Target, a BON domain-containing protein from Rhodocyclales: MEQVSQNPMDLPAAEAAKLVKRLVPAVDKDGKPTGKDEEVAVKAAEVFANRVRGDVLTVVTIDGQKLTGRVPPAKAEK

Starting antibody Fv, heavy and light chains: VH: EVQLVESGGGLVQPGGSLRLSCAASGFSIINSLMHWVRQAPGKGLEWVGLIILIKGAKIYDPKFQDRATISADNSKNTAYLQMNSLRAEDTAVYYCARFSFSEPDYWGQGTLVTVSS VL: DIQMTQSPSSLSASVGDRVTITCRASRDIDSSLNWYQQKPGKAPKVLIYYAKRLHEGVPSRFSGSGSGTDYTLTISSLQPEDFATYYCLQDDDERATFGQGTKVEIK

This is the structural model for those sequences.
């Protein structure tokens, strides 16, 4: 079996990570879930794959979440 | 129950090698960030490196880049640290840890490596 | 490589004191910062992740603040069980970097 990853990486992991957010349970001052979500940053290490289709970025994380963001107009030039 | 158990520590002579194991249970290492961290007696925590098995990625602190190898065997759910050319300064407790972005960190108990003549 | 500067390296405090510990990163780490507590002979224990998120089961007297390059761990009213060494960790790049630690001792 080939060791090369079959996962698409249209953008570098660090760049893709900055274009999406992860939702996590919001917590109160005691660390207890509130029943709502909040957005947190995505880290480069957790990006398993990313693909750009038009101006839409899709990121799959190493723990299997699928996250969506938008590619800035400068990347869509040409 | 999540557990990490390090093994393979002990007394090693200068110039020798260590090969440490980190047996994981309660989760799969394939999609986890598996870190190695060490701590010399009376000193702070020092990151050695990590493996991200699903990505095929191994990342090291530059200090260890040329003499450390981190690997994993998914069939045994076990990560490994190999270090060569050991010196007295490598005497430390070696921890493995599973970091997650949405779940708590888990740390093993550590295994002591003593490098002495 | 990202450098982490943690201060102070040690401090003495009394039960009930407000304690602050700071970490500065050599570049913006986008709140990718954890705080750990370690007692002698034990593995580190995570207190706070994503700079501000208190881990479940950690007492509410612990809090994290900051963004960009500057981050602070605060203990609002120090308790006897809080005498320990504290570390920050950044993981914004594909590496990880610990601060050098802060030993909190009883005055």
């Amino acid at each position: 079996m080939e060791q090369v990853s079959q996962n698409p990486m249209d953008l570098p992991a660090a760049e893709a990570a900055k274009l999406v957010k992860r939702l996590v349970p919001a917590v109160d001052k005691d660390g207890k879930p509130t029943g709502k979500d909040e957005e947190v940053a995505v880290k480069a290490a957790e990006v398993f794959a990313n693909r750009v289709r038009g101006d839409v970025l899709t990121v799959v994380t190493i723990d299997g979440q699928k996250l969506t963001g938008r590619v800035p107009p400068a990347k869509a030039e040409k | 129950e999540v557990q990490l158990v390090e093994s393979g520590g002990g007394l090693v002579q200068p110039g020798g090698s260590l090969r440490l194991s980190c047996a994981a249970s309660g989760f799969s290492i394939i999609n986890s960030l598996m870190h190695w961290v060490r701590q010399a007696p009376g000193k702070g925590l020092e990151w050695v490196g990590l493996i991200i098995l699903i990505k095929g990625a191994k990342i090291y602190d530059p200090k260890f880049q040329d003499r450390a190898t981190i690997s994993a065997d998914n069939s045994k759910n076990t990560a490994y640290l190999q270090m060569n050319s050991l010196r007295a300064e490598d005497t430390a407790v070696y921890y493995c840890a599973r970091f997650s972005f949405s779940e708590p960190d888990y740390w093993g108990q550590g295994t002591l490596v003593t490098v002495s003549s | 490589d990202i450098q982490m500067t943690q201060s102070p390296s040690s401090l003495s405090a009394s039960v009930g004191d407000r304690v602050t510990i700071t970490c500065r990163a050599s570049r913006d780490i986008d709140s990718s910062l954890n705080w750990y507590q370690q007692k002698p002979g034990k593995a580190p224990k995570v207190l706070i992740y994503y700079a501000k998120r208190l881990h479940e089961g950690v007492p509410s007297r612990f809090s994290g603040s900051g963004s960009g390059t500057d981050y602070t761990l605060t203990i609002s009213s120090l308790q006897p069980e809080d005498f320990a060494t504290y570390y920050c960790l950044q993981d914004d790049d594909e590496r990880a970097t610990f601060g050098q630690g802060t030993k909190v001792e009883i005055k």

Residues are numbered sequentially along each chain. All structures and outcomes here come from computation, and no affinity has been measured.

At the start, heavy CDR-H2 lies against target A45, V47, F48 and I62, while heavy F101 meets target R22, K43 and E46. Light CDR-L2 reaches target V24, P25, D30, E38, V40 and A41. Acidic residues in light CDR-L1 and CDR-L3 pair with target K18 and K43. Each step is compared with the reference, the best design so far, which is initially this Fv.

Step 1. What happens with heavy I54F and light Y50S?

Result: A large predicted loss, with no reliable binding pose. In the reference, heavy I54 rests against target F48 and I62, while light Y50 covers target V40, A41 and K43 and hydrogen-bonds to the A41 backbone. Phenylalanine may crowd the first site, and serine is probably too short for the second. Either could be responsible.

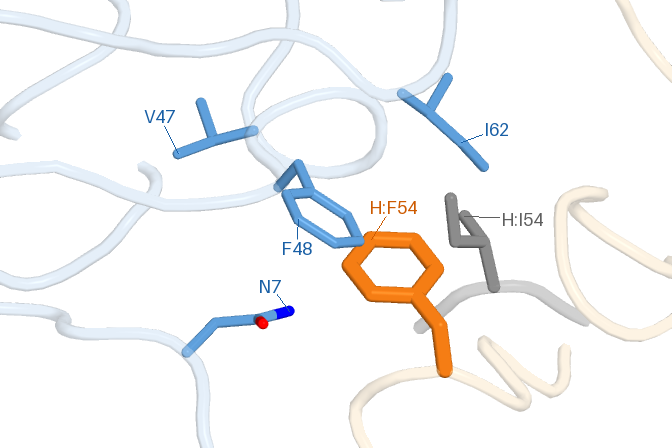
Heavy I54F near target F48 and I62, with the old side chain gray, the new one orange and target residues blue. Dashes in these pictures mark polar contacts in a single prediction; the text counts only contacts that most of the models share.

Step 2. How do heavy I54A and heavy F101N fare?

Result: The modelled interface improves. Heavy A54 keeps target I62 but lets go of F48. In CDR-H3, heavy N101 gives up the ring's contacts with target R22 and E46, stays against K43 and hydrogen-bonds to the A41 backbone. Elsewhere, light D30 gains a salt bridge to target K21. A small amide may suit these polar surroundings better than a ring, though neither mutation is tested alone. Both enter the reference.

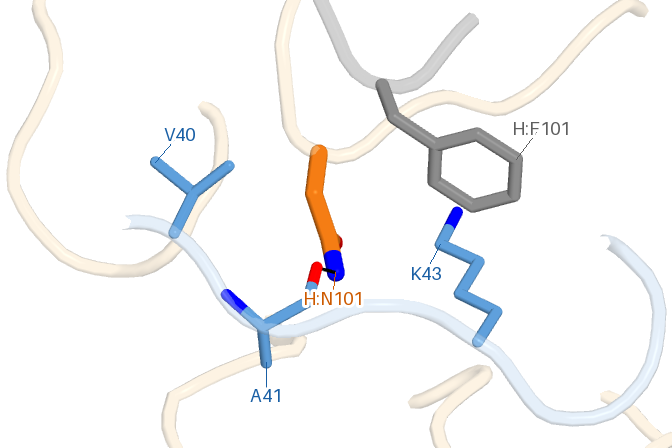
Heavy F101N with target V40, A41 and K43, the old binder overlaid on the new pose.

Step 3. What follows from heavy L33G with light L54F?

Result: Predicted affinity is much lower. Heavy L33, in CDR-H1, lies against target A45 and I62, whereas glycine makes no lasting contact, and heavy I52 also loses I62. Light F54 shifts from target D30 to G31. Heavy F99 picks up A45 and I62, apparently without making up for the change. Thinning this hydrophobic cluster is a plausible cause.

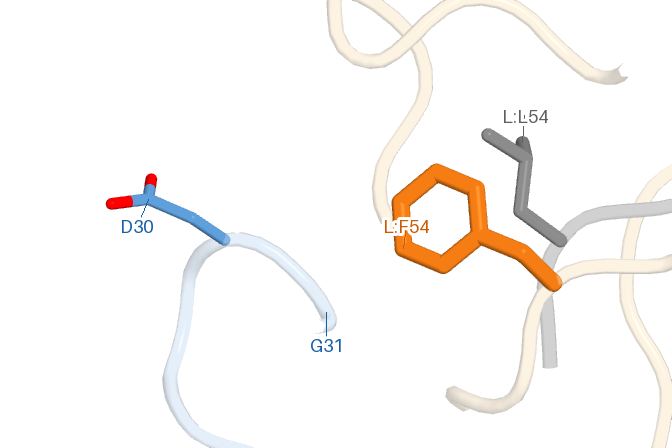
Light L54F with target D30 and G31, the old binder overlaid on the new pose.

Step 4. What do heavy F99E and light L54R do?

Result: The pair is predicted to be strongly deleterious, and the complex cannot be modelled with confidence. Heavy F99 only grazes target K43 in the reference, but it may support CDR-H3 in a way a carboxylate cannot. Light L54 sits beside target D30, where arginine might seem a natural partner. The contacts do not explain the loss.

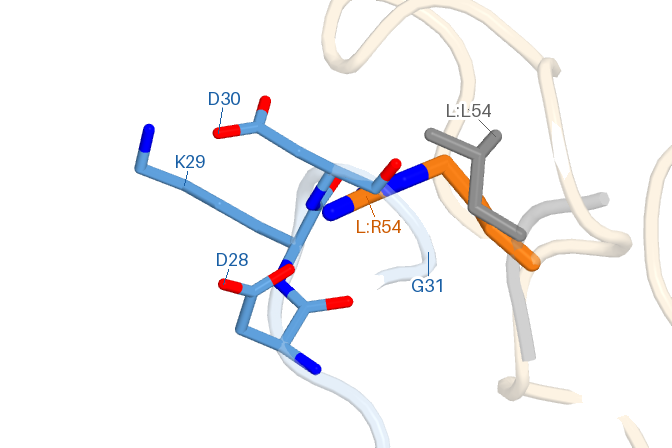
Light L54R overlaid on the earlier design's pose, with target D28, K29, D30 and G31.

Step 5. How does the Fv respond to heavy N31T, heavy N101G and light D91F?

Result: The modelled interface deteriorates sharply. Heavy T31 preserves the contact with target D63. Heavy G101 trades the hydrogen bond to target A41 for bonds from its own backbone to R22 and E46. Light F91, in CDR-L3, cannot form the aspartate's salt bridge and hardly reaches target K43. Losing these polar anchors probably contributes.

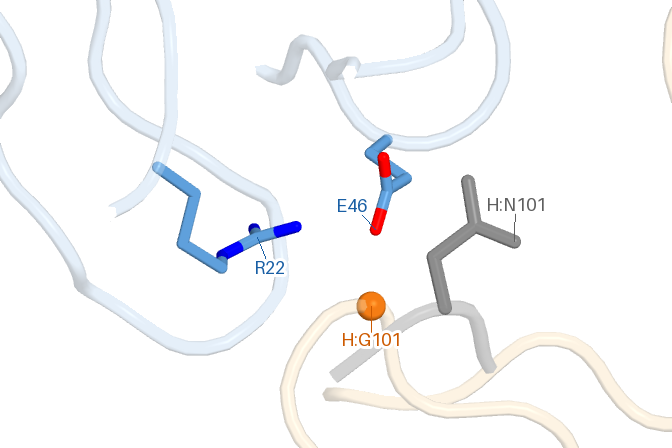
Heavy N101G with target R22 and E46, the old binder overlaid on the new pose.

Step 6. What is the effect of heavy K55Q and light S32E?

Result: The predicted loss is large, and no dependable pose emerges. Heavy K55 hydrogen-bonds to the target V47 backbone and lies along V47, F48 and I62. Glutamine is shorter and uncharged, so it may not manage both jobs. Light S32 has no consistent contact, but glutamate there adds charge to an already acidic part of the light chain.

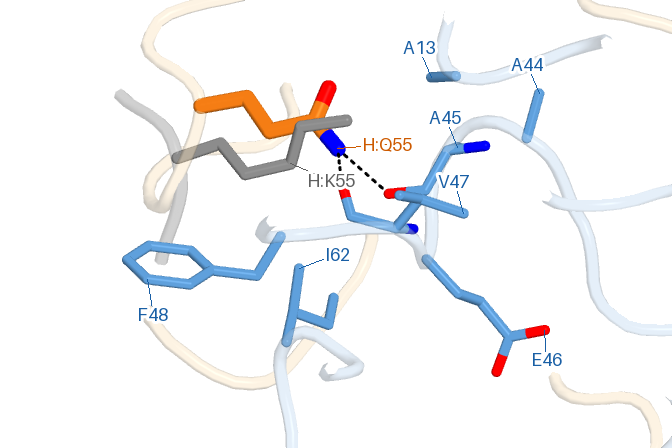
Heavy K55Q with target A44, A45, V47, F48 and I62.

Step 7. What comes of heavy S102G, light R53L and light D92E?

Result: Predicted affinity falls steeply, and the Fv's placement becomes uncertain. Light R53 bonds to the target P25 backbone, touches V27 and forms a salt bridge with E38. Leucine's side chain can supply neither polar interaction. Glycine may also loosen CDR-H3 near target V24, and lengthening light D92 may disturb its pairing with target K18.

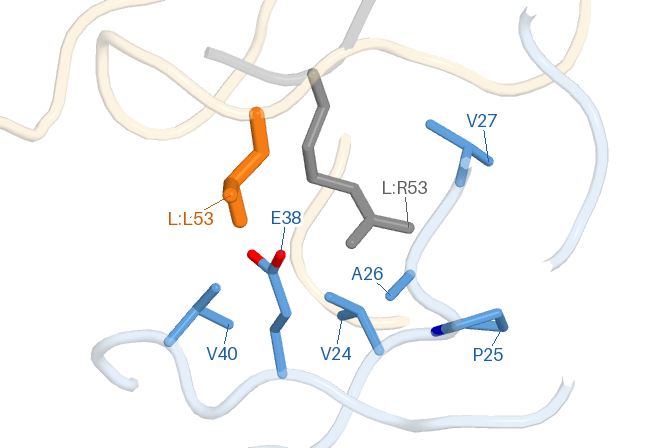
Light R53L with target V24, P25, V27 and E38.

Step 8. How do heavy S32P and light D30E compare with the reference?

Result: Predicted affinity is lower. Heavy position 32 just brushes target I62 as either residue. Light E30 keeps the salt bridges to target K18 and K21 but loses the contact with A41. The shorter acid may fit more snugly, or proline may strain CDR-H1.

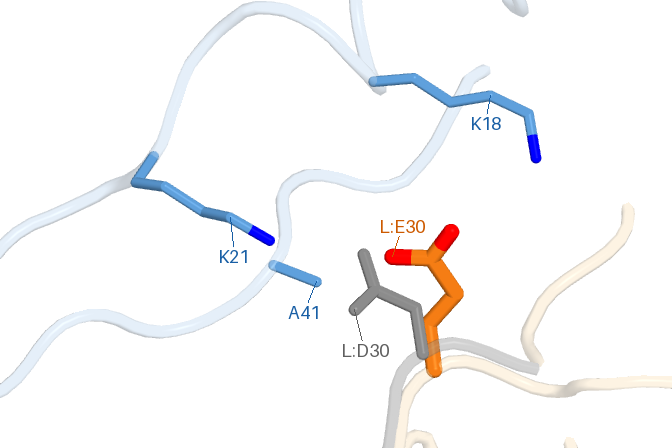
Light D30E with target K18, K21 and A41.

Step 9. What happens with heavy L33I and light L54K?

Result: A predicted gain. Heavy I33 holds target A45 but no longer I62. Light K54 moves from target D30 to K29, resting against it and hydrogen-bonding to its backbone. That bond may help secure the target loop. Charge alone is a doubtful explanation, since the partner is another lysine and arginine here was part of the loss in step 4. Both mutations are carried forward.

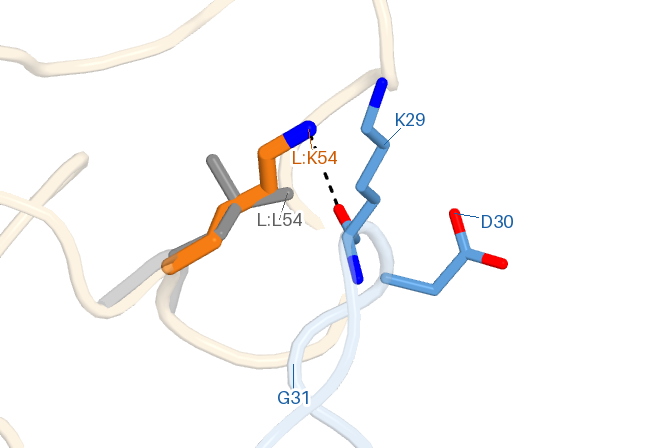
Light L54K with target K29, D30 and G31.

Step 10. What do light R53S and light E56L do?

Result: The modelled interface deteriorates greatly, leaving no trustworthy pose. Serine is too short to reproduce the reach of light R53 to target P25 and E38, and leucine cannot keep the salt bridge from light E56 to target K32. Together with step 7, this suggests the arginine matters, although it is never changed alone.

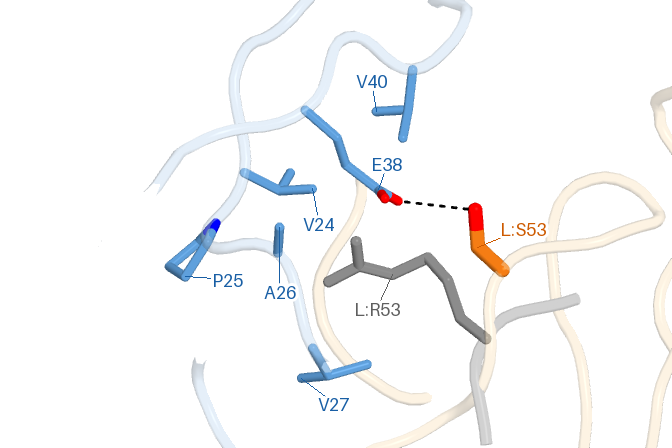
Light R53S with target V24, P25, V27 and E38.

Step 11. What is the effect of heavy S102A with light D91V?

Result: The combination is predicted to be deleterious. Heavy A102 has only a faint contact with target V24, where serine sat closer. Light V91 still touches target K43 and bonds to it through its own backbone, but the salt bridge is gone, as is the one between light D92 and target K18. As in step 5, K43 may be missing its acidic partner.

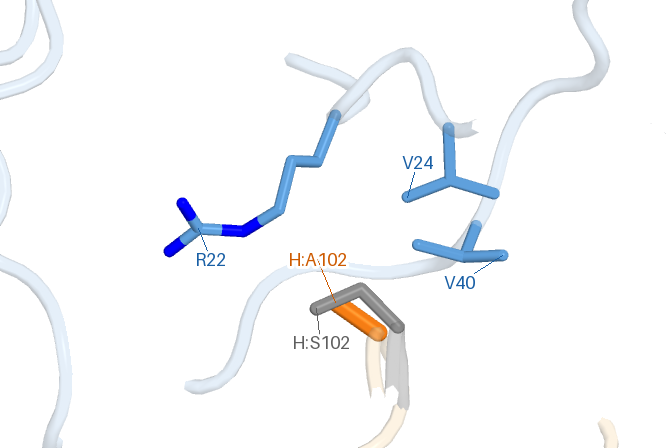
Heavy S102A with target R22, V24 and V40.

Step 12. How do heavy N101Y and heavy S102E fare?

Result: A large predicted loss, with no convincing pose. In the reference, heavy N101 fits against target V40 and K43 while bonding to the A41 backbone, and heavy S102 touches target V24. The starting phenylalanine shows that a ring can fit at 101, so the trouble may lie in enlarging both residues, or in placing a charge beside V24.

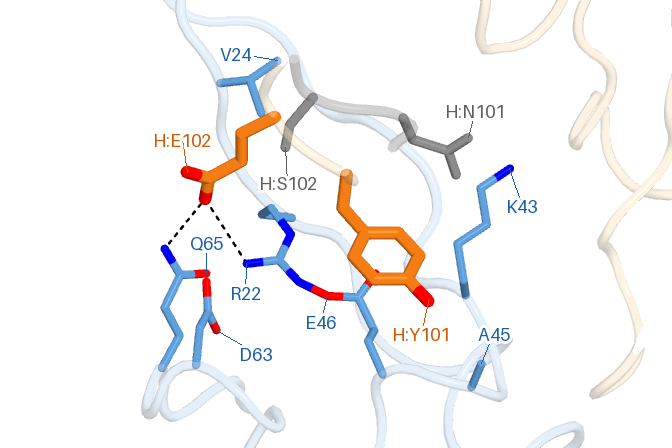
Heavy N101Y and S102E with target R22, V24, K43 and E46.

Step 13. What follows from heavy S102A, light S32N and light E94Y?

Result: The set is predicted to be neutral, so the reference stays. Heavy A102 again eases away from target V24, light N32 gains contact with target K43, and light Y94 covers target A44 and A45 as glutamate did. Alanine at 102 seems tolerable here, which points toward light D91V as the cost in step 11, without proving it.

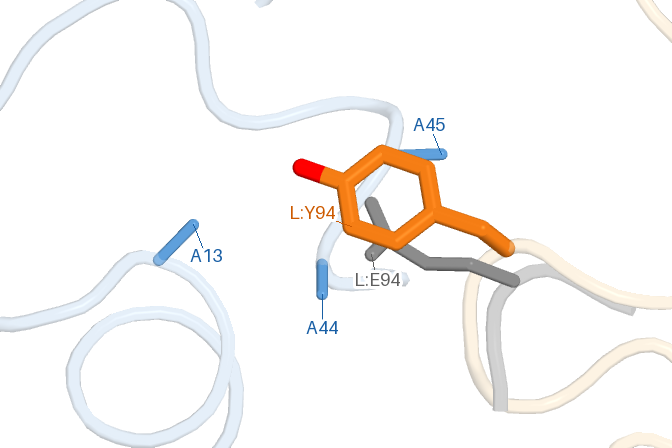
Light E94Y with target A13, A44 and A45.

Step 14. What comes of heavy D105S, light H55A and light E94D?

Result: Predicted affinity is higher. Heavy position 105 stays clear of the target, and light position 55 only skims target D30 and G31, before and after. Light D94 gives up target A44 but keeps A45 and hydrogen-bonds to its backbone. The shorter acid may be better placed for this bond, though the other mutations could act indirectly. All three join the reference.

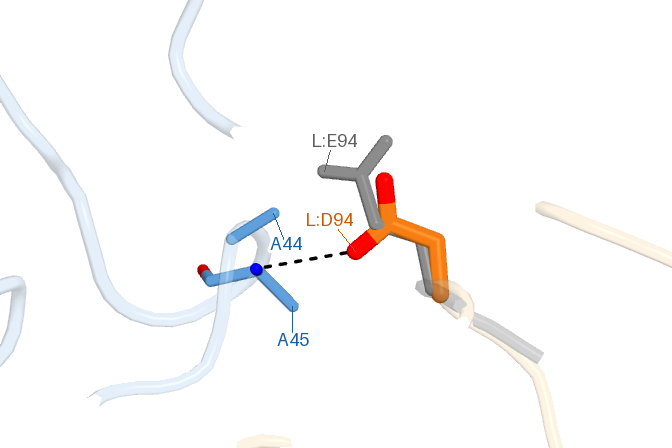
Light E94D with target A44 and A45.

Step 15. What do heavy I33L and light A55V do?

Result: Predicted affinity is about the same, and the reference is retained. Heavy L33 regains target I62 alongside A45, while light V55 remains at the fringe of target D30 and G31. Leucine and isoleucine appear similarly suitable at 33, hinting that light L54K supplied the gain in step 9.

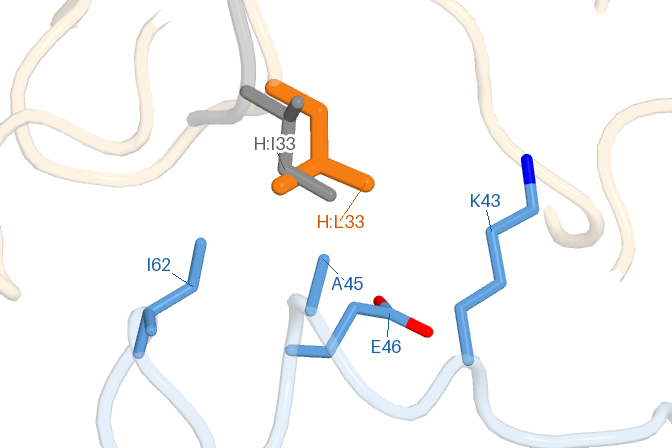
Heavy I33L with target K43, A45, E46 and I62.

The best design overall comes from step 14, with a confidently modelled interface and a large predicted gain over the start. It carries heavy L33I, I54A, F101N and D105S, and light L54K, H55A and E94D.

Final sequences: VH: EVQLVESGGGLVQPGGSLRLSCAASGFSIINSIMHWVRQAPGKGLEWVGLIILAKGAKIYDPKFQDRATISADNSKNTAYLQMNSLRAEDTAVYYCARFSNSEPSYWGQGTLVTVSS VL: DIQMTQSPSSLSASVGDRVTITCRASRDIDSSLNWYQQKPGKAPKVLIYYAKRKAEGVPSRFSGSGSGTDYTLTISSLQPEDFATYYCLQDDDDRATFGQGTKVEIK

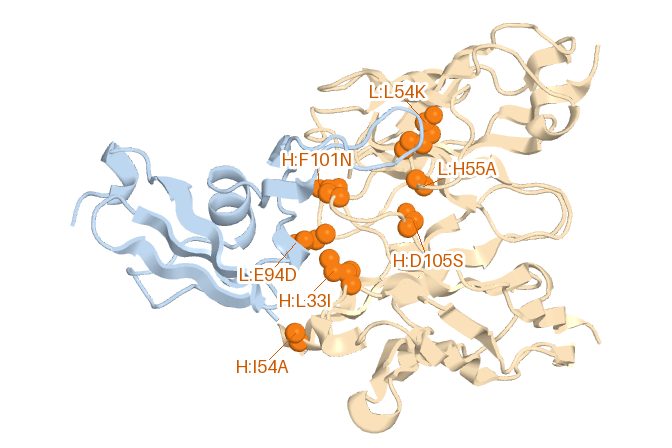
The final complex, with the target pale blue, the binder pale orange and side chains that differ from the start as orange spheres.

For this target, the predictions favor a compact hydrophobic patch over target A45 and I62: leucine or isoleucine at heavy 33, isoleucine at heavy 52 and alanine at heavy 54. They also favor side chains that reach the target's exposed backbone, with heavy K55 bonding to A44 and V47, heavy N101 and light Y50 to A41, light R53 to P25, light K54 to K29 and light D94 to A45. Complementary charges complete the interface, pairing light D30 with target K21, light D91 with K43, light R53 with E38 and light E56 with K32.

The predictions argue against removing those charges, shrinking light Y50 or heavy 33 to a very small residue, and enlarging heavy 101 and 102 together. Since every step combines mutations, each single-position preference remains an inference.